Researcher: The target is a RinA family phage transcriptional regulator from Eubacteriales.

Target sequence: MDWKREAVNDLKRFQPQKDSLENIKARIQALKAQYGAIKCSMGDSTPVKGGASRIEDRLLDNIVERQRLTYTYRATERLVELVERGLSGLDERELRILELFYIRGAKGNVERLMEELDLEKTRLYELKDDALYKFTVREYGLPDY

Starting minibinder sequence: SREELEAVRRELRRRLRRILEENPARPDERFEEFAAVMREVIEVIDDPDLLERLFDKVERRFQ

This is the structural model for those sequences.
Amino acid sequence: MDWKREAVNDLKRFQPQKDSLENIKARIQALKAQYGAIKCSMGDSTPVKGGASRIEDRLLDNIVERQRLTYTYRATERLVELVERGLSGLDERELRILELFYIRGAKGNVERLMEELDLEKTRLYELKDDALYKFTVREYGLPDY
Amino acid sequence: SREELEAVRRELRRRLRRILEENPARPDERFEEFAAVMREVIEVIDDPDLLERLFDKVERRFQ
């Protein structure tokens, strides 16, 4: 297992996964409102022939989709929490380095870091490797031997 | 009636328990989804006829 590569991938996925949690939460809330509307339409006492089965299927589909989204939410949440645990032991400089190298990687970030931190390129890459190693150990618990 | 609803809920809880006990091989994503949907149907649906129909539909869907 290449733990360094896995840790880098986790960092690159971190922000999209956090954004996904908010999107999933919003979708679950919308489905809860839709469920209520479907149920209110059933409160009218007269079943429509064939229509009752269609309404029942819509209600069930709503429940099924909400449970699928809840499962996805929890799975994604655990991945986000794993990354957050790995980051929790790093200082502000280490976090800033990993942020601009991996979490919000963009062209020019190396030069930006050098300027912000008053570091030469060689030293910046040494600190980046050190920060990544610390993150990896905290995230996975076992360094690569 | 409320008594009828509670009687149906008790029976369907027993039936769900048997299904879960007879399929202990593995928790997998699909079986966990089935169980979650069943629990919600049993506890949230407040019409005994609808409850029975939805329970049967969930079983069929999660074959």

All structures and binding outcomes here are computed predictions, and none has been measured.

What happens with leucine 50 to asparagine, in the binder's third helix?

Modeller: Predicted binding is reduced. Leu50 rests against the target's Met42 and Glu56, and with asparagine the binder has no reliable placement. A short polar amide is probably a poor partner for methionine. The starting design remains the parent, the best design so far, on which each new variant is built.

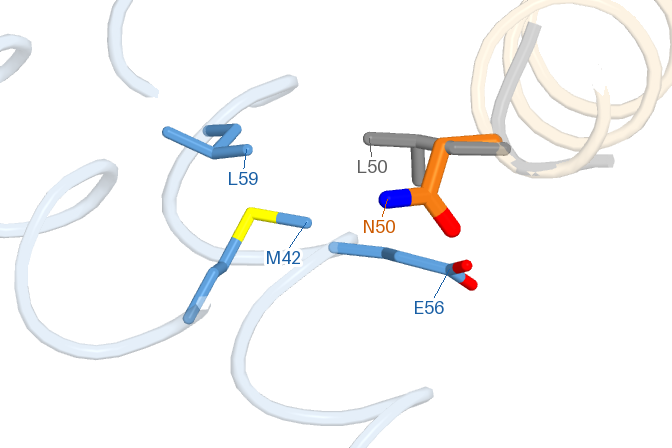
Leucine 50 to asparagine, with the old side chain in gray, the new one in orange, and target Met42, Glu56 and Leu59 in blue. Each close-up shows one of several predicted models, with close polar atoms joined by dashes; the text counts only contacts that most of the models share.

Researcher: And glutamate 40 to proline, in the second helix?

Modeller: This variant is predicted to bind worse. Glu40 lies against target Ile63, forms a salt bridge with Arg66 and hydrogen-bonds to Gln67. Proline cannot supply those polar interactions and tends to disrupt helices, either of which could explain why the complex becomes uncertain.

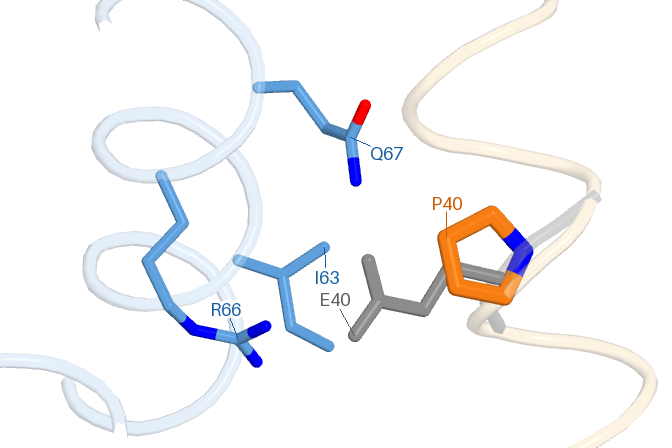
Glutamate 40 to proline, overlaid on the parent's pose beside target Ile63, Arg66 and Gln67.

Researcher: What about isoleucine 45 to leucine, in the loop between those helices?

Modeller: Predicted binding is sharply reduced, and no dependable complex emerges. Ile45 only grazes target Tyr35, so its contacts don't explain such a large effect from so conservative a swap.

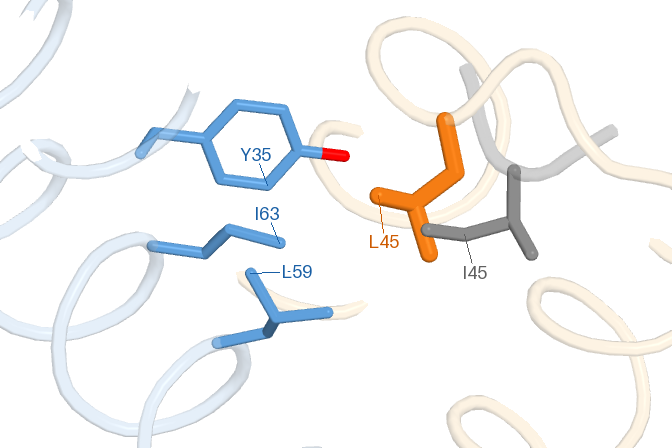
Isoleucine 45 to leucine, with target Tyr35, Leu59 and Ile63.

Researcher: How does arginine 61 to asparagine fare, in the third helix?

Modeller: It is computed to be unfavorable. Arg61 leans on target Leu60 and pairs its positive charge with Asp61. The variant's position is unclear, but asparagine presumably lacks both the reach and the charge for that role.

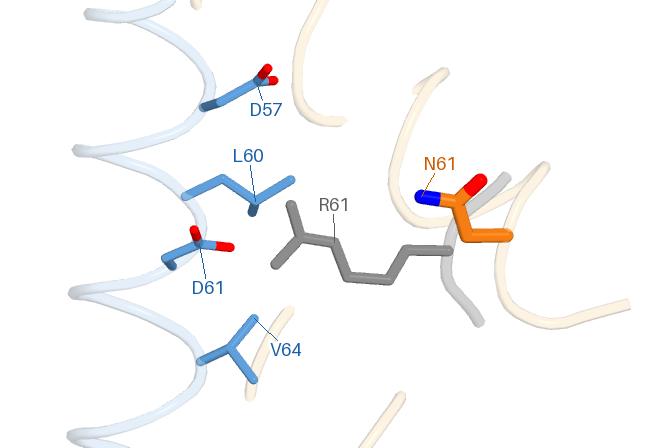
Arginine 61 to asparagine, near target Asp57, Leu60, Asp61 and Val64.

Researcher: Valine 37 to alanine, in the second helix?

Modeller: That is predicted to impair binding severely. Val37 nestles among the target's Ile63, Val64 and Gln67. Alanine likely leaves this largely hydrophobic patch underfilled, and the binder no longer docks convincingly.

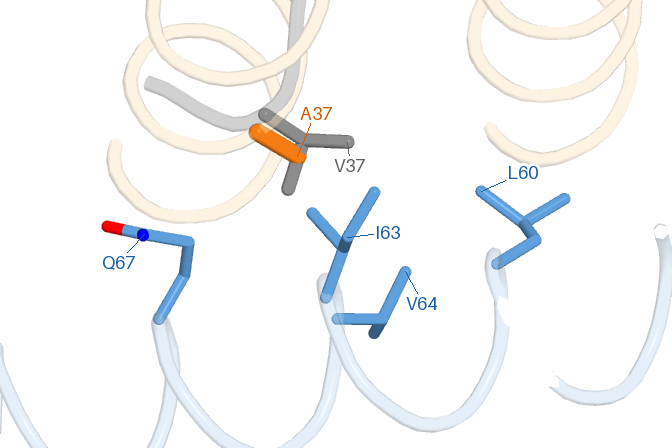
Valine 37 to alanine, with target Leu60, Ile63, Val64 and Gln67.

Researcher: What does glutamate 59 to leucine do, in the third helix?

Modeller: Predicted binding is improved, and this variant becomes the parent. Neither side chain keeps a steady contact with the target, and binder Val44 eases away from target Tyr35, so the contacts don't account for the gain. Leucine might stabilize the binder's own helices, though that is conjecture.

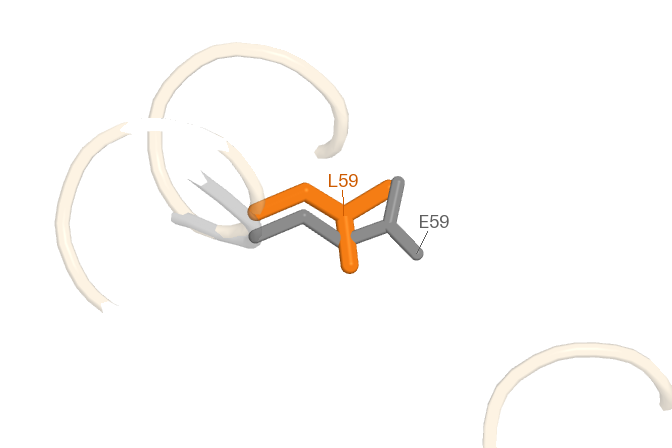
Glutamate 59 to leucine, with no target residue near enough to show.

Researcher: Suppose the third helix takes leucine 54 to methionine, lysine 57 to asparagine and arginine 61 to tyrosine together.

Modeller: The variant is predicted to bind far worse, with no trustworthy pose. In the parent, Leu54 and Lys57 lie against target Glu56, and Lys57 hydrogen-bonds to target Ser53. Lys57 and Arg61 also form salt bridges with target Asp57 and Asp61, respectively. Removing positive charge opposite this acidic stretch is a plausible cause, but the swaps can't be judged separately.

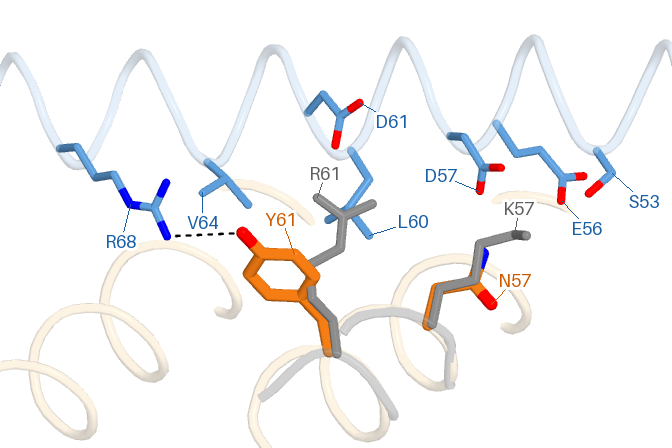
Arginine 61 to tyrosine and lysine 57 to asparagine, with target residues including Ser53, Glu56, Asp57 and Asp61.

Researcher: How about glutamate 40 to isoleucine, leucine 50 to alanine and arginine 61 to glutamate?

Modeller: The combination is computed to be strongly unfavorable. Its geometry is unresolved, but it removes the charge that pairs with target Arg66, shrinks the side chain covering target Met42, and puts an acid where arginine meets target Asp61. Any of these could contribute.

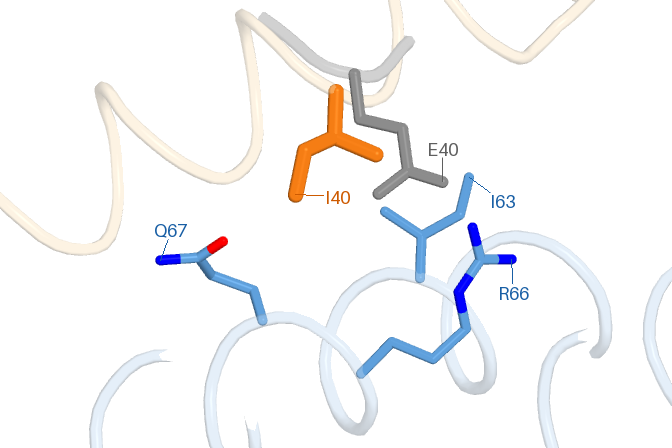
Glutamate 40 to isoleucine, beside target Ile63, Arg66 and Gln67.

Researcher: And valine 37 to aspartate?

Modeller: Predicted binding is greatly reduced, and the binder finds no convincing position. Burying a charge against target Ile63 and Val64 would be costly. Taken with the alanine result, this suggests that binder position 37 needs enough nonpolar bulk.

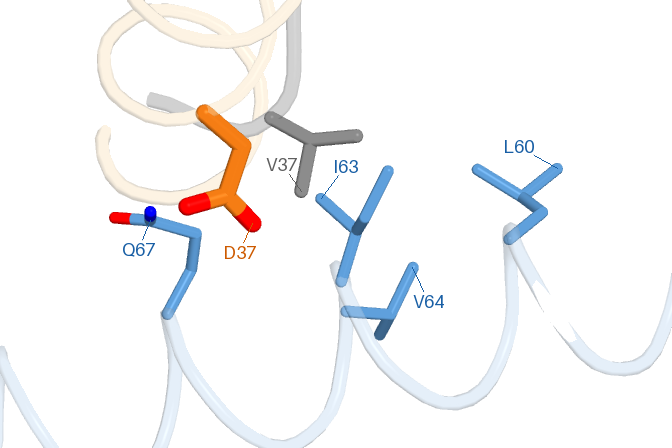
Valine 37 to aspartate, superimposed on the parent's pose with target Leu60, Ile63, Val64 and Gln67.

Researcher: What comes of glutamate 29 to leucine and valine 41 to phenylalanine in the second helix, plus arginine 61 to tryptophan?

Modeller: Together they are predicted to impair binding heavily. In the parent, Glu29 contacts target Tyr71 and Val41 just brushes target Ile63. The aromatic rings may crowd the interface, and tryptophan cannot keep the salt bridge to target Asp61. Without a reliable structure, the cause stays open.

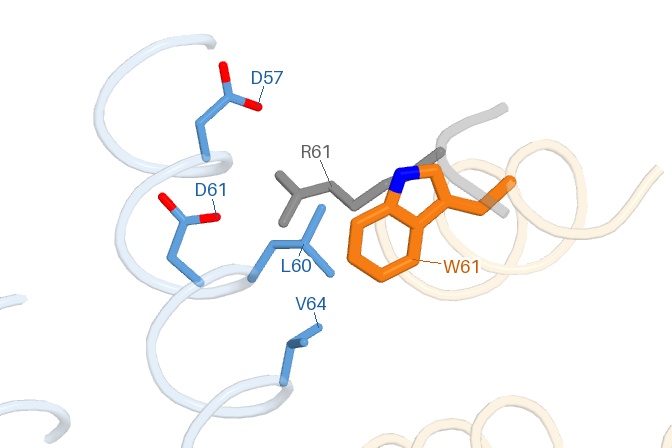
Arginine 61 to tryptophan, near target Asp57, Leu60, Asp61 and Val64.

Researcher: What about valine 41 to isoleucine and valine 44 to asparagine in the second helix, with valine 58 to alanine in the third?

Modeller: This variant is predicted to bind better and becomes the parent. Ile41 lightly touches target Leu60 as well as Ile63. Asn44 skims target Lys39 where valine skims Tyr35, and Ala58 still sits against target Leu60. Elsewhere, binder Glu32 gains contact with target Tyr71, while binder Asp46 loses its salt bridge to target Lys39. The overall fit may be better, but no single swap can be credited.

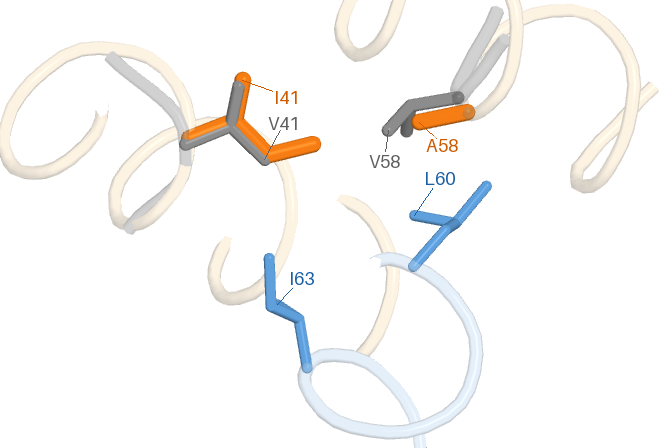
Valine 58 to alanine and valine 41 to isoleucine, with target Leu60 and Ile63.

Researcher: Alanine 36 to leucine and glutamate 40 to glycine in the second helix, with arginine 53 to tyrosine in the third?

Modeller: Predicted binding is much reduced, and the docking is uncertain. The parent's Ala36 sits against target Gln67, where leucine may be too large. The other swaps remove the salt-bridge partners of target Arg66 and Glu56, and glycine may also loosen the helix.

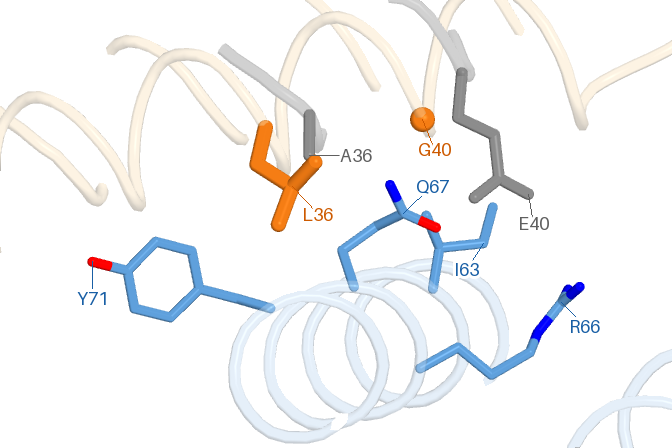
Glutamate 40 to glycine and alanine 36 to leucine, with target Ile63, Arg66, Gln67 and Tyr71.

Researcher: How do alanine 36 to phenylalanine, leucine 50 to lysine and alanine 58 to glycine fare?

Modeller: They are computed to be highly unfavorable as a set. Phe36 reaches target Ile63 as well as Gln67, but Gln67 loses its contact with binder Val37 and its hydrogen bond to binder Glu40. Lys50 stays on target Met42 and hydrogen-bonds to its backbone, yet leaves Glu56. Gly58 hardly reaches target Leu60. New contacts appear elsewhere too, including backbone hydrogen bonds involving target Lys39 and Ser53, but they apparently don't make up for the disturbed center.

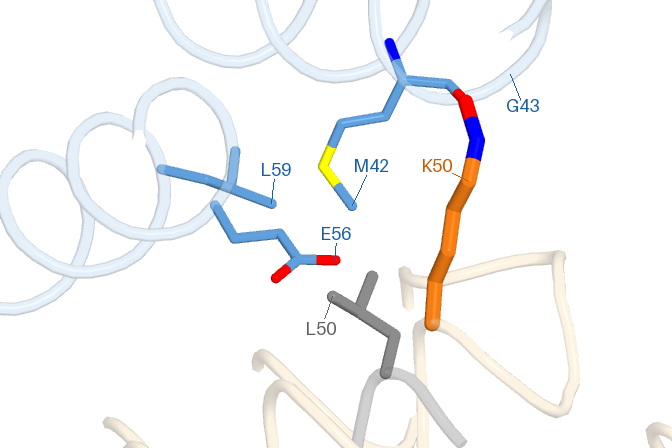
Leucine 50 to lysine, beside target Met42, Gly43, Glu56 and Leu59.

Researcher: And glutamate 32 to aspartate in the second helix, with isoleucine 45 to arginine and alanine 58 to glycine?

Modeller: Predicted binding is essentially unchanged, so the parent stays. The shorter Asp32 lets go of target Tyr71, Gly58 only grazes target Leu60, and binder Val37 and Phe62 lose target Ile63 and Val64, respectively. In return, target Lys39 gains a backbone hydrogen bond with binder Arg45 and a salt bridge with Asp46, while binder Glu40 and Ile41 settle against target Gln67 and Ile63. The gains and losses may cancel.

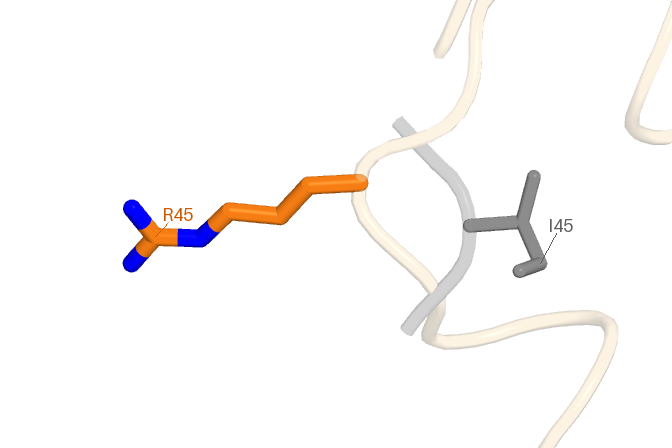
Isoleucine 45 to arginine, with the parent overlaid on the new pose and no target residue close enough to draw.

Researcher: What does glutamate 33 to isoleucine do, in the second helix?

Modeller: The swap is predicted to improve binding and is carried forward. Glu33 lies against target Arg68, whereas Ile33 spans Gln67, Arg68 and Tyr71. An acid might seem the natural partner for arginine, but the aromatic ring and the carbon stems of these target side chains probably offer a surface better suited to a hydrophobic residue.

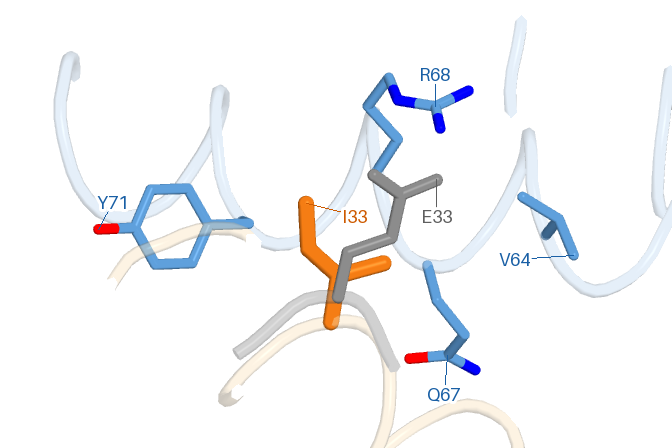
Glutamate 33 to isoleucine, with target Val64, Gln67, Arg68 and Tyr71.

Researcher: Then isoleucine 33 to methionine, leucine 50 to isoleucine and, near the binder's end, phenylalanine 62 to tyrosine?

Modeller: That variant is predicted to bind worse. Met33 keeps target Arg68 and Tyr71 but loses Gln67, and Ile50 keeps target Met42 but loses Glu56. Tyr62 gives up phenylalanine's hold on target Val64. Each swap looks mild, yet each sheds some packing, and the losses may add up.

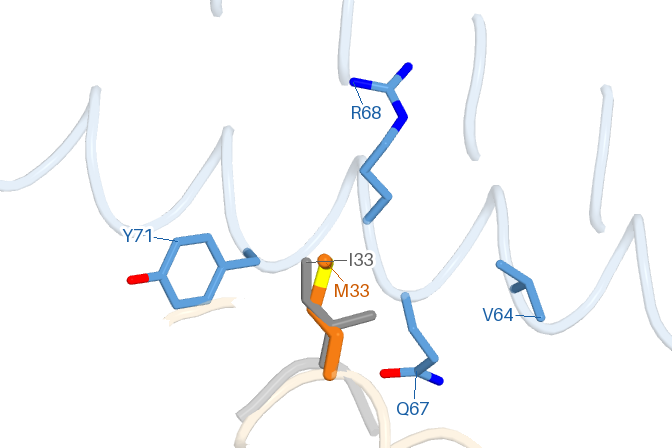
Isoleucine 33 to methionine, near target Val64, Gln67, Arg68 and Tyr71.

Researcher: What about glutamate 32 to tyrosine, asparagine 44 to leucine and arginine 61 to glutamate?

Modeller: Predicted binding is reduced. Tyr32 preserves the contact with target Tyr71, while Leu44 loses the light touches on target Tyr35 and Lys39. Binder Lys57 trades its hydrogen bond to target Ser53 for contact with Leu60. Glu61 replaces arginine's packing and salt bridge with a negative charge near target Asp57 and Asp61. Repulsion is a likely contributor, though this variant doesn't isolate it.

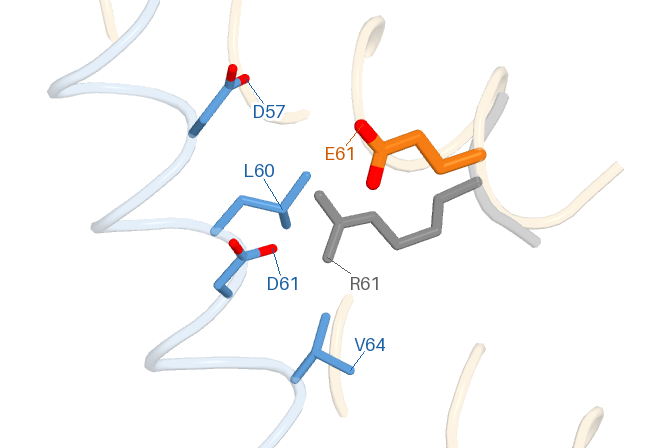
Arginine 61 to glutamate, with target Asp57, Leu60, Asp61 and Val64.

Researcher: Leucine 50 to valine, on its own?

Modeller: Predicted binding is about the same, and the parent keeps leucine. Valine still meets both Met42 and Glu56 on the target, which suggests that a smaller hydrophobic side chain can serve here.

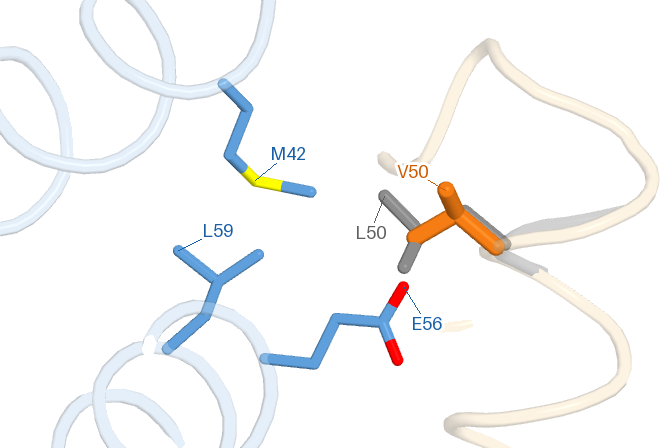
Leucine 50 to valine, beside target Met42, Glu56 and Leu59.

Researcher: And aspartate 46 to serine, in the loop?

Modeller: Predicted binding is effectively unchanged, and the swap isn't kept. Asp46 has no salt bridge to target Lys39 in this parent, and serine makes no lasting contact either, so there seems to be little at stake.

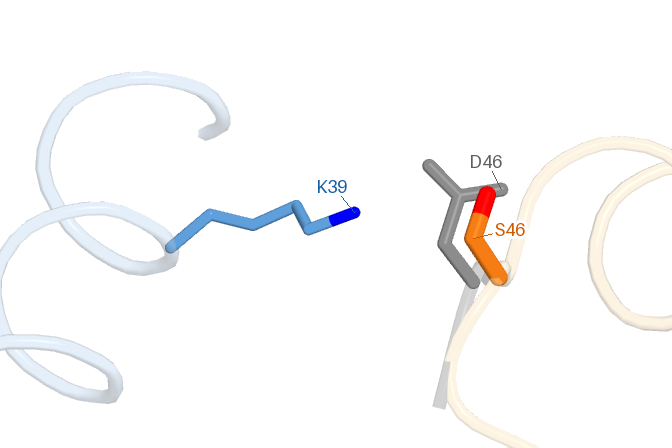
Aspartate 46 to serine, with target Lys39.

Researcher: Which design is best overall?

Modeller: The one carrying glutamate 59 to leucine, valine 41 to isoleucine, valine 44 to asparagine, valine 58 to alanine and glutamate 33 to isoleucine. It is predicted to bind far better than the start, with a confidently modelled interface.

Its sequence is: SREELEAVRRELRRRLRRILEENPARPDERFEIFAAVMREIIENIDDPDLLERLFDKALRRFQ

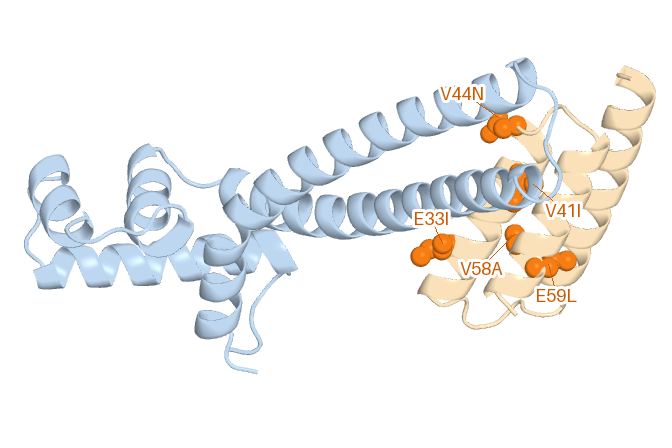
The whole final complex, with the target in pale blue, the binder in pale orange and side chains that differ from the start as orange spheres.

Researcher: So what does this target want from a binder?

Modeller: The predictions favor a hydrophobic center bordered by matched charges, presented by the binder's second and third helices. On the second, they favor valine at 37 against target Ile63, Val64 and Gln67, isoleucine at 33 across target Gln67, Arg68 and Tyr71, and glutamate at 40 for target Arg66 and Gln67. The best design also keeps a small Ala36 against target Gln67, with binder Glu29 and Glu32 against target Tyr71.

On the third helix, they favor leucine or valine at 50 against target Met42 and Glu56, and positive side chains at 53, 57 and 61 facing target Glu56, Asp57 and Asp61, although of those charged positions only 61 is changed alone. Binder Leu54 and Phe62 add packing against target Glu56 and Val64, respectively.

In the binder, the predictions argue against a smaller or acidic residue at 37, proline at 40, asparagine at 50, loss of arginine at 61 and, for unclear reasons, leucine at 45. Bulk at 36 also looks risky, though that evidence comes only from combined swaps.